# Substitutions in a nanobody against a Treponema lecithinolyticum Hpt domain

The site posed a problem of mixed chemistry. On this largely helical surface of an Hpt domain-containing protein from Treponema lecithinolyticum, leucines, glycines and alanines lay beside acidic and basic residues. A binder had to cover the apolar patches without burying charges unpaired. All structures and binding effects described here were computed, and none was measured.

Target sequence: MEENISIEFSQALAGLDGDKDLYKTLLDCWFEEKQFDKTVLEKLIAKDGKISAASYVHRMKGAAGALGAQALFKAAQELENILKEKTQGDIAKACEQMDMLYRKTNAALNAIRTNL

Starting nanobody (VHH) sequence: QVQLVESGGGLVQAGGSLRLSCAASGSTSNIYIVGWYRQAPGKQRELVAVIVDGIYIKYADSVEGRSTISSDNAKNTVYLQLSSLKPEDTAVYYCNALKKPSGPVFRFDSYWGQGTQVTVSS

Predicted complex (target, then binder):
């Protein structure tokens, strides 16, 4: 049984100088399109190589960090490092972890959005 | 270090338009978020428009449909076009840039300009 994902909202807000309007704007941007799709990532790895896949993950990592989605940020950092061959790891396992954390993170971020 | 200079403000009639500019200089690489804010006398500063990662654009409800944010990377400048201006748009408009530091990131370095006055007369 998986626990709910905790969003580091206070830390993220402090990083934006307490600007709740900006945080809300970043949150709206996050939900305007799908930020991570396991199938897109797998196709990038197979077709265009690991560096293109790393860039894809890097973009989502930045947005997750800005919102305080620390678990997703850390998983994205790990996958990015594996794809850039800076660390060794199982790409398929890291992708599955990313997919699971992405779904849980969206649920947690949506709960924050409704309470802003 | 990043320096931001706003320009393009002034006095304009209701229904008119202005184009505000935010020119960035200094160490401008890794600027991630550029936002336009405004503050009317006696009111809190409010977000007007933002461009995230050079691509994602969002507007405050109060200016949606009446504003356009854009950027010119060659000039390190972000623009805010305001149209159908109303007296309630009267404020000092500020540019803000959030820069990612190197390495792991939850934090941004924040830089502000000194502002440009927009006054909309009826």

Residues were numbered sequentially along each chain, without an antibody numbering scheme. In the starting model, nanobody I33, L47 and V52 covered target L22, T25 and L26, while F106 and F108 in CDR3 lay over the region of target L16, G65 and A66. Nanobody D53 and K58 formed salt bridges with target R59 and E32, respectively. Each mutant carried one nanobody substitution and was compared with the template, meaning the best design up to that point.

## K58H

With K58H in CDR2, predicted binding held steady. The lysine had lain against target T25 and C29 and paired with E32, whereas the shorter, mostly neutral histidine kept only the T25 contact. The salt bridge therefore appeared dispensable in this setting. The template was unchanged.

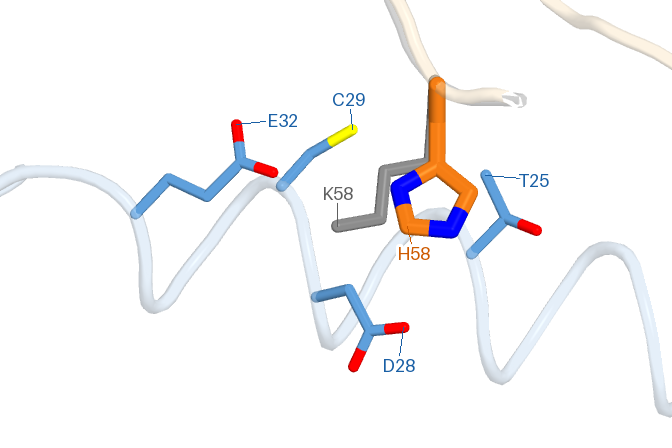
Close-up of K58H near target T25, D28, C29 and E32, with the old side chain in gray, the new one in orange and target residues in blue. Here and below, any dashes link polar atoms that lie close in one sampled model; the text goes by what most predictions agree on, which may be fewer bonds.

## Y56F

Y56F, also in CDR2, neither helped nor hurt modelled binding. Removing the hydroxyl eliminated a hydrogen bond to target E33, but the ring stayed against E33 and R59 and also reached C29. The added packing may have offset the lost bond. Tyrosine was retained.

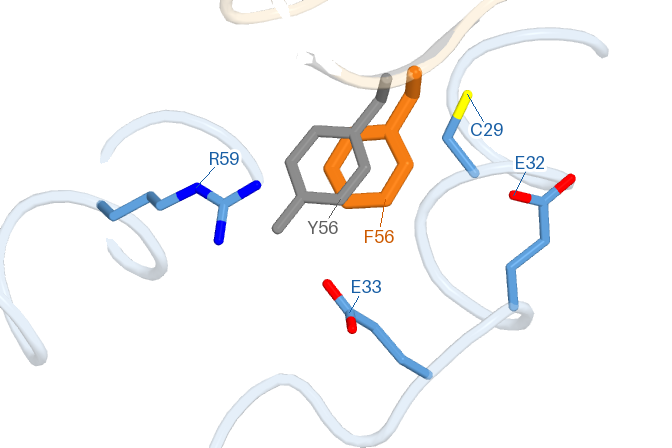
Y56F beside target C29, E32, E33 and R59.

## K58Y

After K58Y, the nanobody was predicted to hold the target more loosely than the template did. The mutant could not be placed reliably, so what became of the contacts with target T25, C29 and E32 was uncertain. Since histidine had been tolerated without the salt bridge, the larger ring was a likelier cause than the lost charge. Lysine stayed.

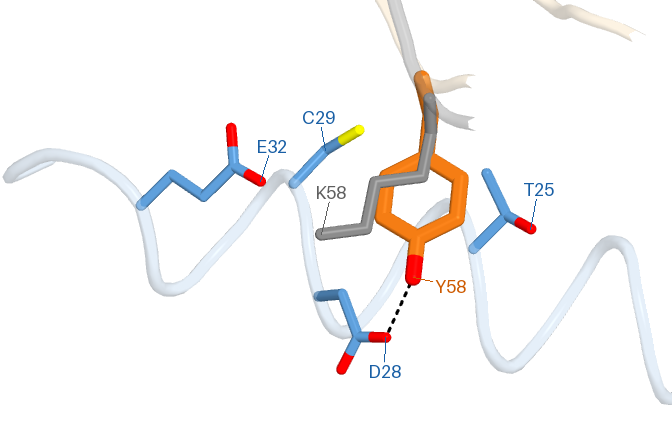
K58Y with target T25, D28, C29 and E32.

## F106L

F106L in CDR3 left computed binding about level. The phenylalanine had rested on target G65 and Q70, and the leucine touched G68 instead. A smaller hydrophobic group apparently found a comparable resting place in this template. The substitution was not adopted.

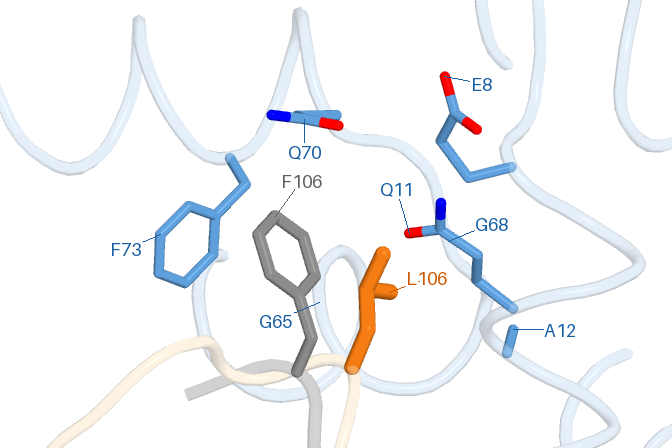
F106L among target E8, Q11, A12, G65, G68, Q70 and F73.

## F106W

Modelling indicated that F106W brought neither gain nor loss in binding. The indole kept the contacts with target G65 and Q70 and extended to E8, Q11 and G68. Much of the added surface was polar, which may explain why wider coverage gave no advantage. Phenylalanine remained in the template.

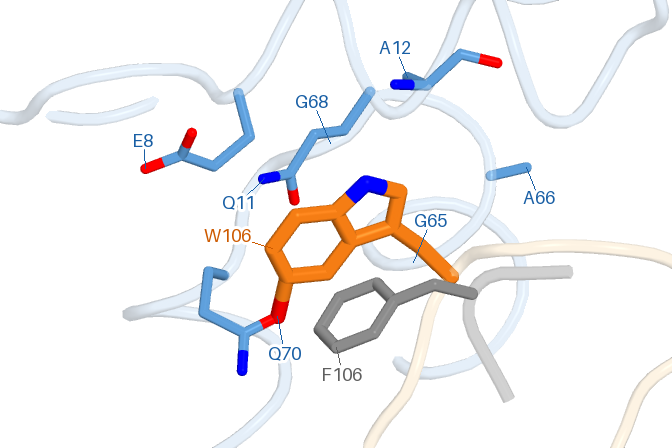
F106W among target E8, Q11, A12, G65, A66, G68 and Q70.

## Y32N

The Y32N mutant, altered in CDR1, was expected to bind less tightly than the template. The tyrosine had only grazed target G62 and A63, and the asparagine mutant had no dependable placement on the target. Such light contacts did not explain the loss, although the long aromatic side chain may have helped seat the loop. Y32N was discarded.

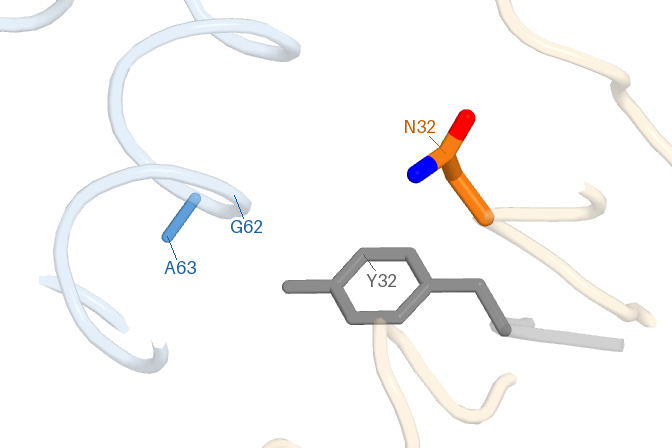
Y32N next to target G62 and A63.

## F108L

With F108L in CDR3, predicted binding rose sharply. The phenylalanine had pressed against target L16 and A66, while the leucine only brushed G15 and L16. Nearby, nanobody F106 left target Q70 and settled on A66. One interpretation was that the smaller side chain freed room for its neighbor, improving the fit of the loop despite making less contact itself. This mutant became the template.

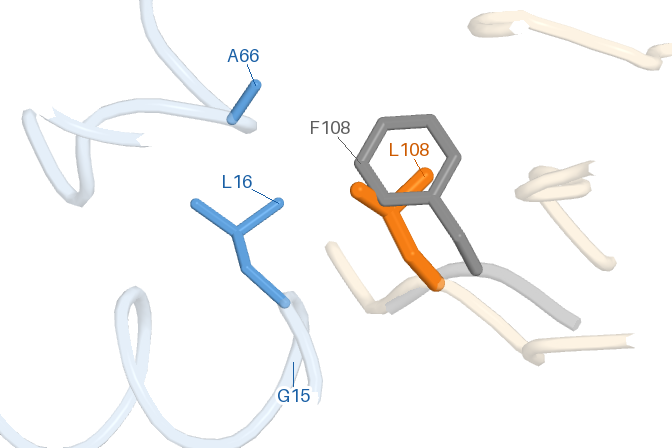
F108L with target G15, L16 and A66.

## V52I

V52I in CDR2 helped binding in the calculations. Both valine and isoleucine sat against target L26, so no new partner accounted for the gain. Isoleucine preserved the β-branched shape and added a methylene group, which plausibly filled the space beside this apolar residue more completely. It was carried forward with F108L.

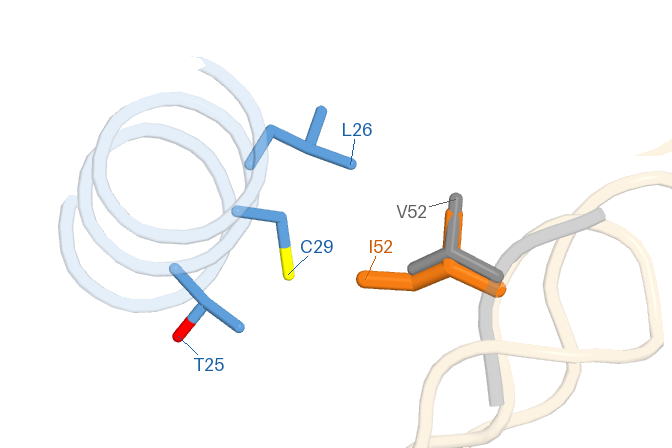
V52I facing target T25, L26 and C29.

## L98K

After L98K in CDR3, the modelled hold on the target was looser than the template's. The leucine had lightly touched target G15, L16 and L22, whereas the lysine lay against L16 and L22 and formed a salt bridge with D17. However, nanobody W112 lost its hydrogen bond to D17, and F106 moved from target A66 back to Q70. These losses, and the cost of placing a charge beside leucines, probably outweighed the new ion pair. Leucine was kept.

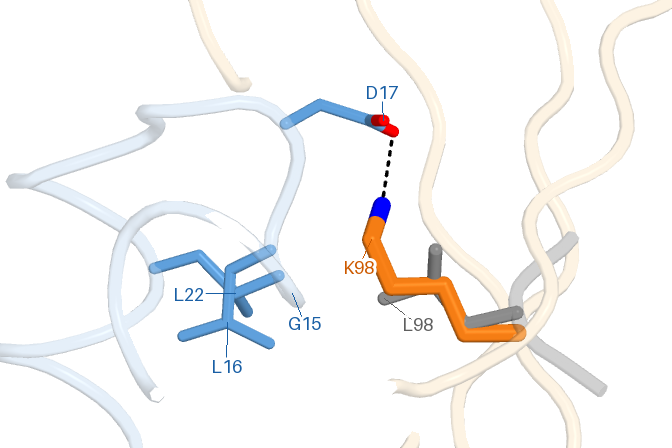
L98K near target G15, L16, D17 and L22.

## Y56W

Predicted binding stayed about the same with Y56W. Like tyrosine, tryptophan hydrogen-bonded to target E33, and it added packing against L26, C29, Q35 and A63. Nanobody L98 also closed in on target L16. The contacts did not explain the absence of a gain, but position 56 had now accommodated each aromatic residue tried. The template kept tyrosine.

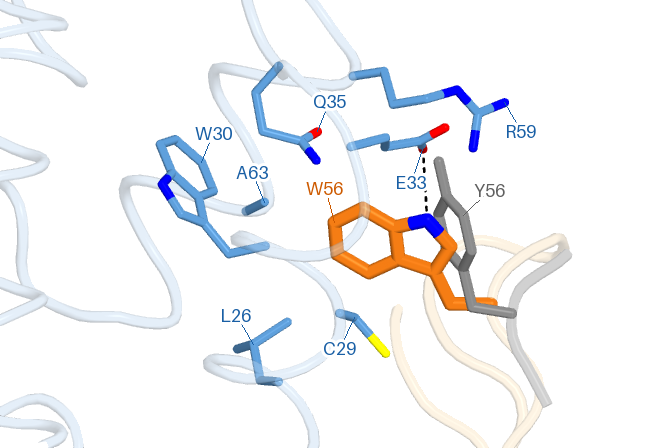
Y56W surrounded by target L26, C29, W30, E33, Q35, R59 and A63.

## P104L

P104L in CDR3 hurt computed binding severely. The backbone at the proline had hydrogen-bonded to target Q77. Leucine replaced that bond with side-chain packing on Q77, and nanobody Y56 gained packing on target E33. Because proline restricts backbone rotation, its removal may have relaxed the loop shape that presented the bond. P104L was set aside.

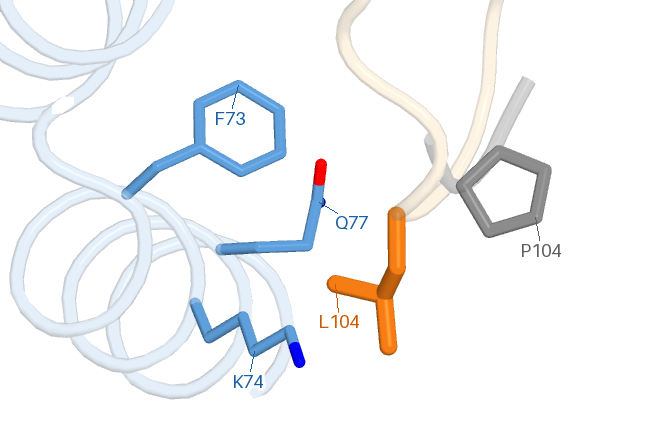
P104L beside target F73, K74 and Q77.

## I33F

After I33F in CDR1, the nanobody was predicted to bind far more loosely than the template. Phenylalanine touched target L22 and L26, as isoleucine had, but the binding pose moved. Nanobody Y32 lost a hydrogen bond to the backbone of target A63, I52 slid from target L26 to C29, and K58 left target T25 and paired with D28. Although nanobody L98 gained contact with target L16, the ring seemed too bulky for the existing arrangement. Isoleucine stayed.

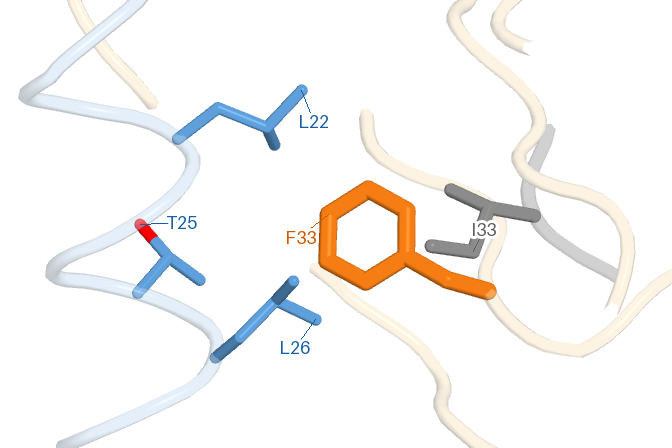
I33F facing target L22, T25 and L26.

## P104S

With P104S, modelled binding dropped steeply. The backbone hydrogen bond to target Q77 disappeared, and the serine made only glancing contact with F73. A small polar residue thus did no better than leucine, consistent with a role for proline in shaping the loop. The template was unchanged.

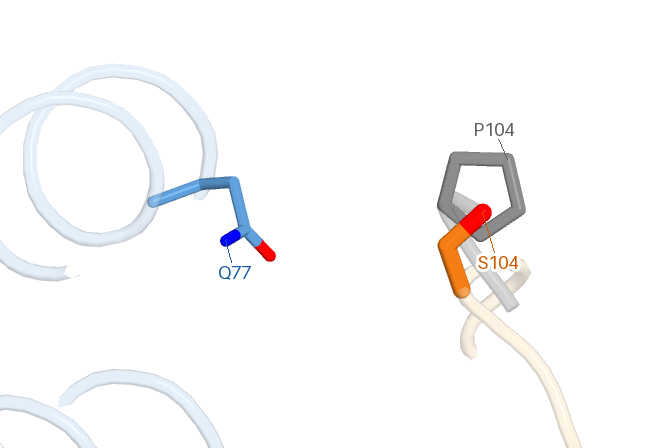
P104S with target Q77.

## D53N

D53N in CDR2 substantially hurt predicted binding. The aspartate, paired with target R59 in the starting design, only skimmed it in this template, and the asparagine made no persistent target contact. The loss was larger than that slight contact suggested. Since the two side chains are similar in size, longer-range attraction between the carboxylate and R59 may have mattered. Aspartate was retained.

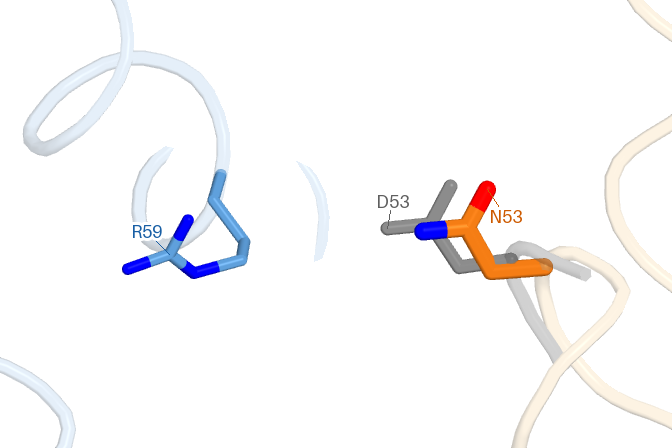
D53N near target R59.

## P104G

The P104G mutant held the target less tightly than the template in the model, though the decline was smaller than with leucine or serine. The flexible glycine lost the backbone bond to target Q77 and had no lasting target contact. Every replacement for proline had thus removed this bond, supporting the inference that a constrained backbone favored it. Proline stayed.

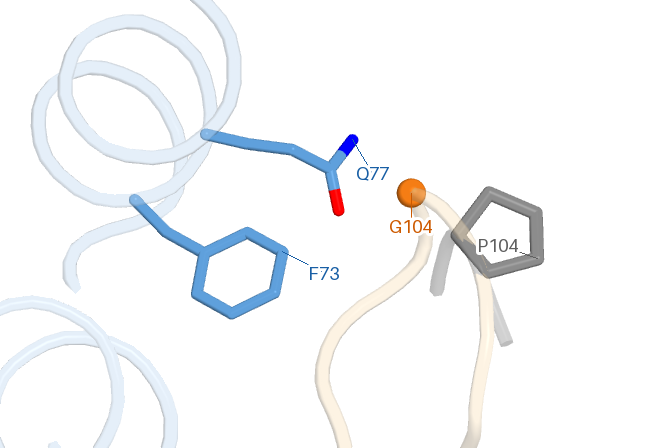
P104G with target F73 and Q77.

## L108R

Computed binding fell markedly with L108R. Where leucine had brushed target G15 and L16, arginine lay against G15 without forming a salt bridge. Nanobody F106 lost target G65 and F73, and K58 lost target C29. New contacts from nanobody Y56, K58 and P101 to target E33, D28 and G65, respectively, did not compensate. As with phenylalanine, a large residue here appeared to disturb F106, and the charge may have added a penalty. Leucine remained.

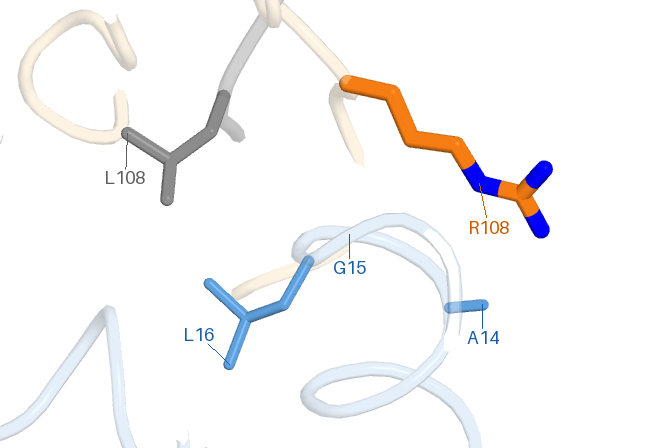
L108R beside target A14, G15 and L16.

## Y32H

Y32H did considerable harm to predicted binding. In this template the tyrosine hydrogen-bonded to the backbone of target A63, whereas histidine kept no stable target contact. Nanobody K58 exchanged target C29 and E32 for D28, W112 lost its bond to target D17, and Y56 gained packing on target E33. Histidine, like asparagine, was probably too short to reach the helix as tyrosine did. The substitution was dropped.

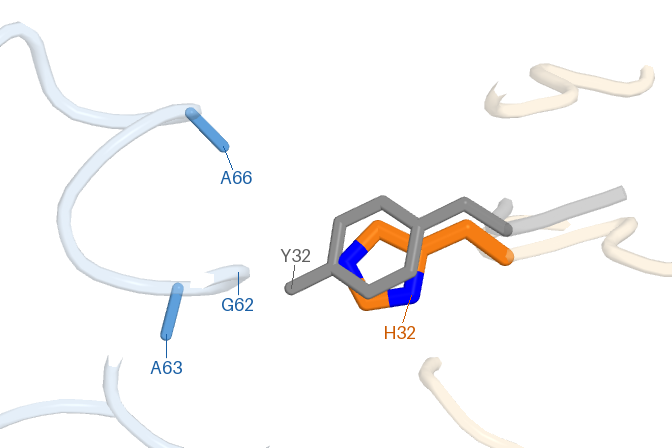
Y32H next to target G62, A63 and A66.

## P101L

After P101L in CDR3, the nanobody was expected to hold the target more tightly than the template did. Neither proline nor leucine made sustained contact with the target, so direct interactions did not explain the gain. Releasing the proline constraint here may have let the loop settle more favorably. The mutant became the template, retaining F108L and V52I.

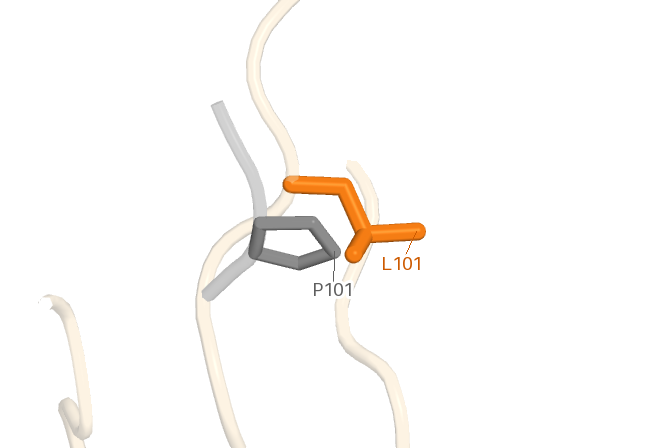
Close-up of P101L, with no target residue near enough to be drawn.

## F106L

In the updated template, F106L lowered predicted binding. Phenylalanine now covered target G62, G65, A66 and F73, and leucine kept these contacts except that with G62. The same substitution had been neutral in the starting design, suggesting that the flat ring mattered once it was seated across this glycine- and alanine-rich surface. Phenylalanine was kept.

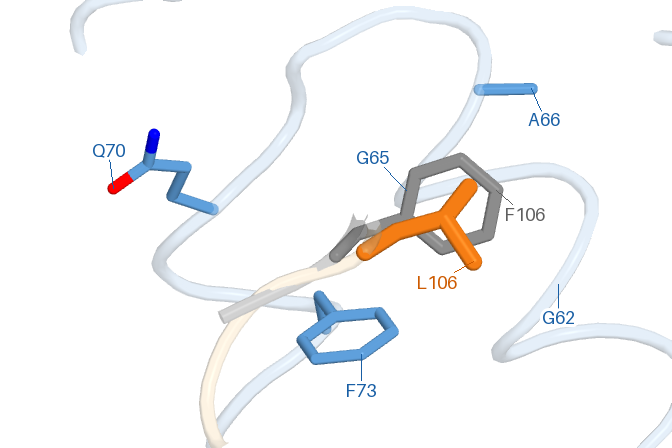
F106L among target G62, G65, A66, Q70 and F73.

## Final design and preferences of the site

The best design combined V52I, P101L and F108L. It was predicted to bind far better than the starting nanobody, and its interface was modelled with confidence.

Final sequence: QVQLVESGGGLVQAGGSLRLSCAASGSTSNIYIVGWYRQAPGKQRELVAVIIDGIYIKYADSVEGRSTISSDNAKNTVYLQLSSLKPEDTAVYYCNALKKLSGPVFRLDSYWGQGTQVTVSS

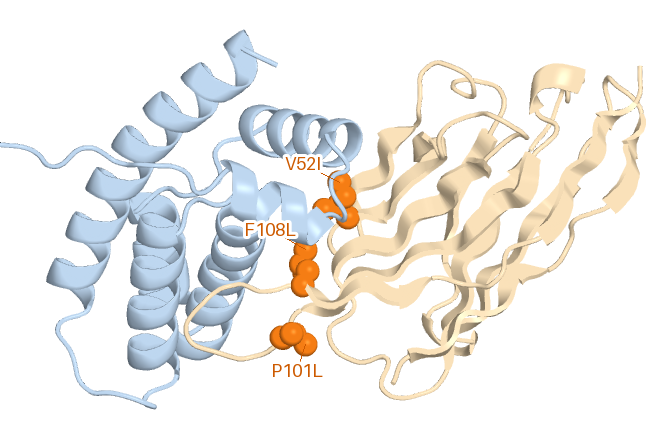
The final complex, with the target in pale blue, the nanobody in pale orange and side chains differing from the start as orange spheres.

The predictions favored closely fitted aliphatic side chains over the target's leucines, with nanobody I33, V50, I52 and L98 covering target L16, L22 and L26. They favored the ring of F106 across target G62, G65, A66 and F73, accompanied by a modest leucine at nanobody position 108. Proline was preferred at 104, where the backbone bonded to target Q77, but leucine was preferred at 101, away from direct contact.

Among polar residues, the models favored nanobody Y32, reaching the backbone of target A63, and an acidic D53 near target R59. Position 56 accepted any of the aromatics tried, and 58 accepted lysine or histidine. Nanobody Y37 bonded to target D19, K100 to target H58, and S110 and W112 to target D17, although these nanobody positions were never varied.

The predictions argued against larger rings at nanobody positions 33 and 58, bulk at 108, positive charge at 98 or 108, shortening Y32, neutralizing D53 and replacing P104. Overall, they favored side chains that let neighboring residues stay well seated over those that merely added contacts.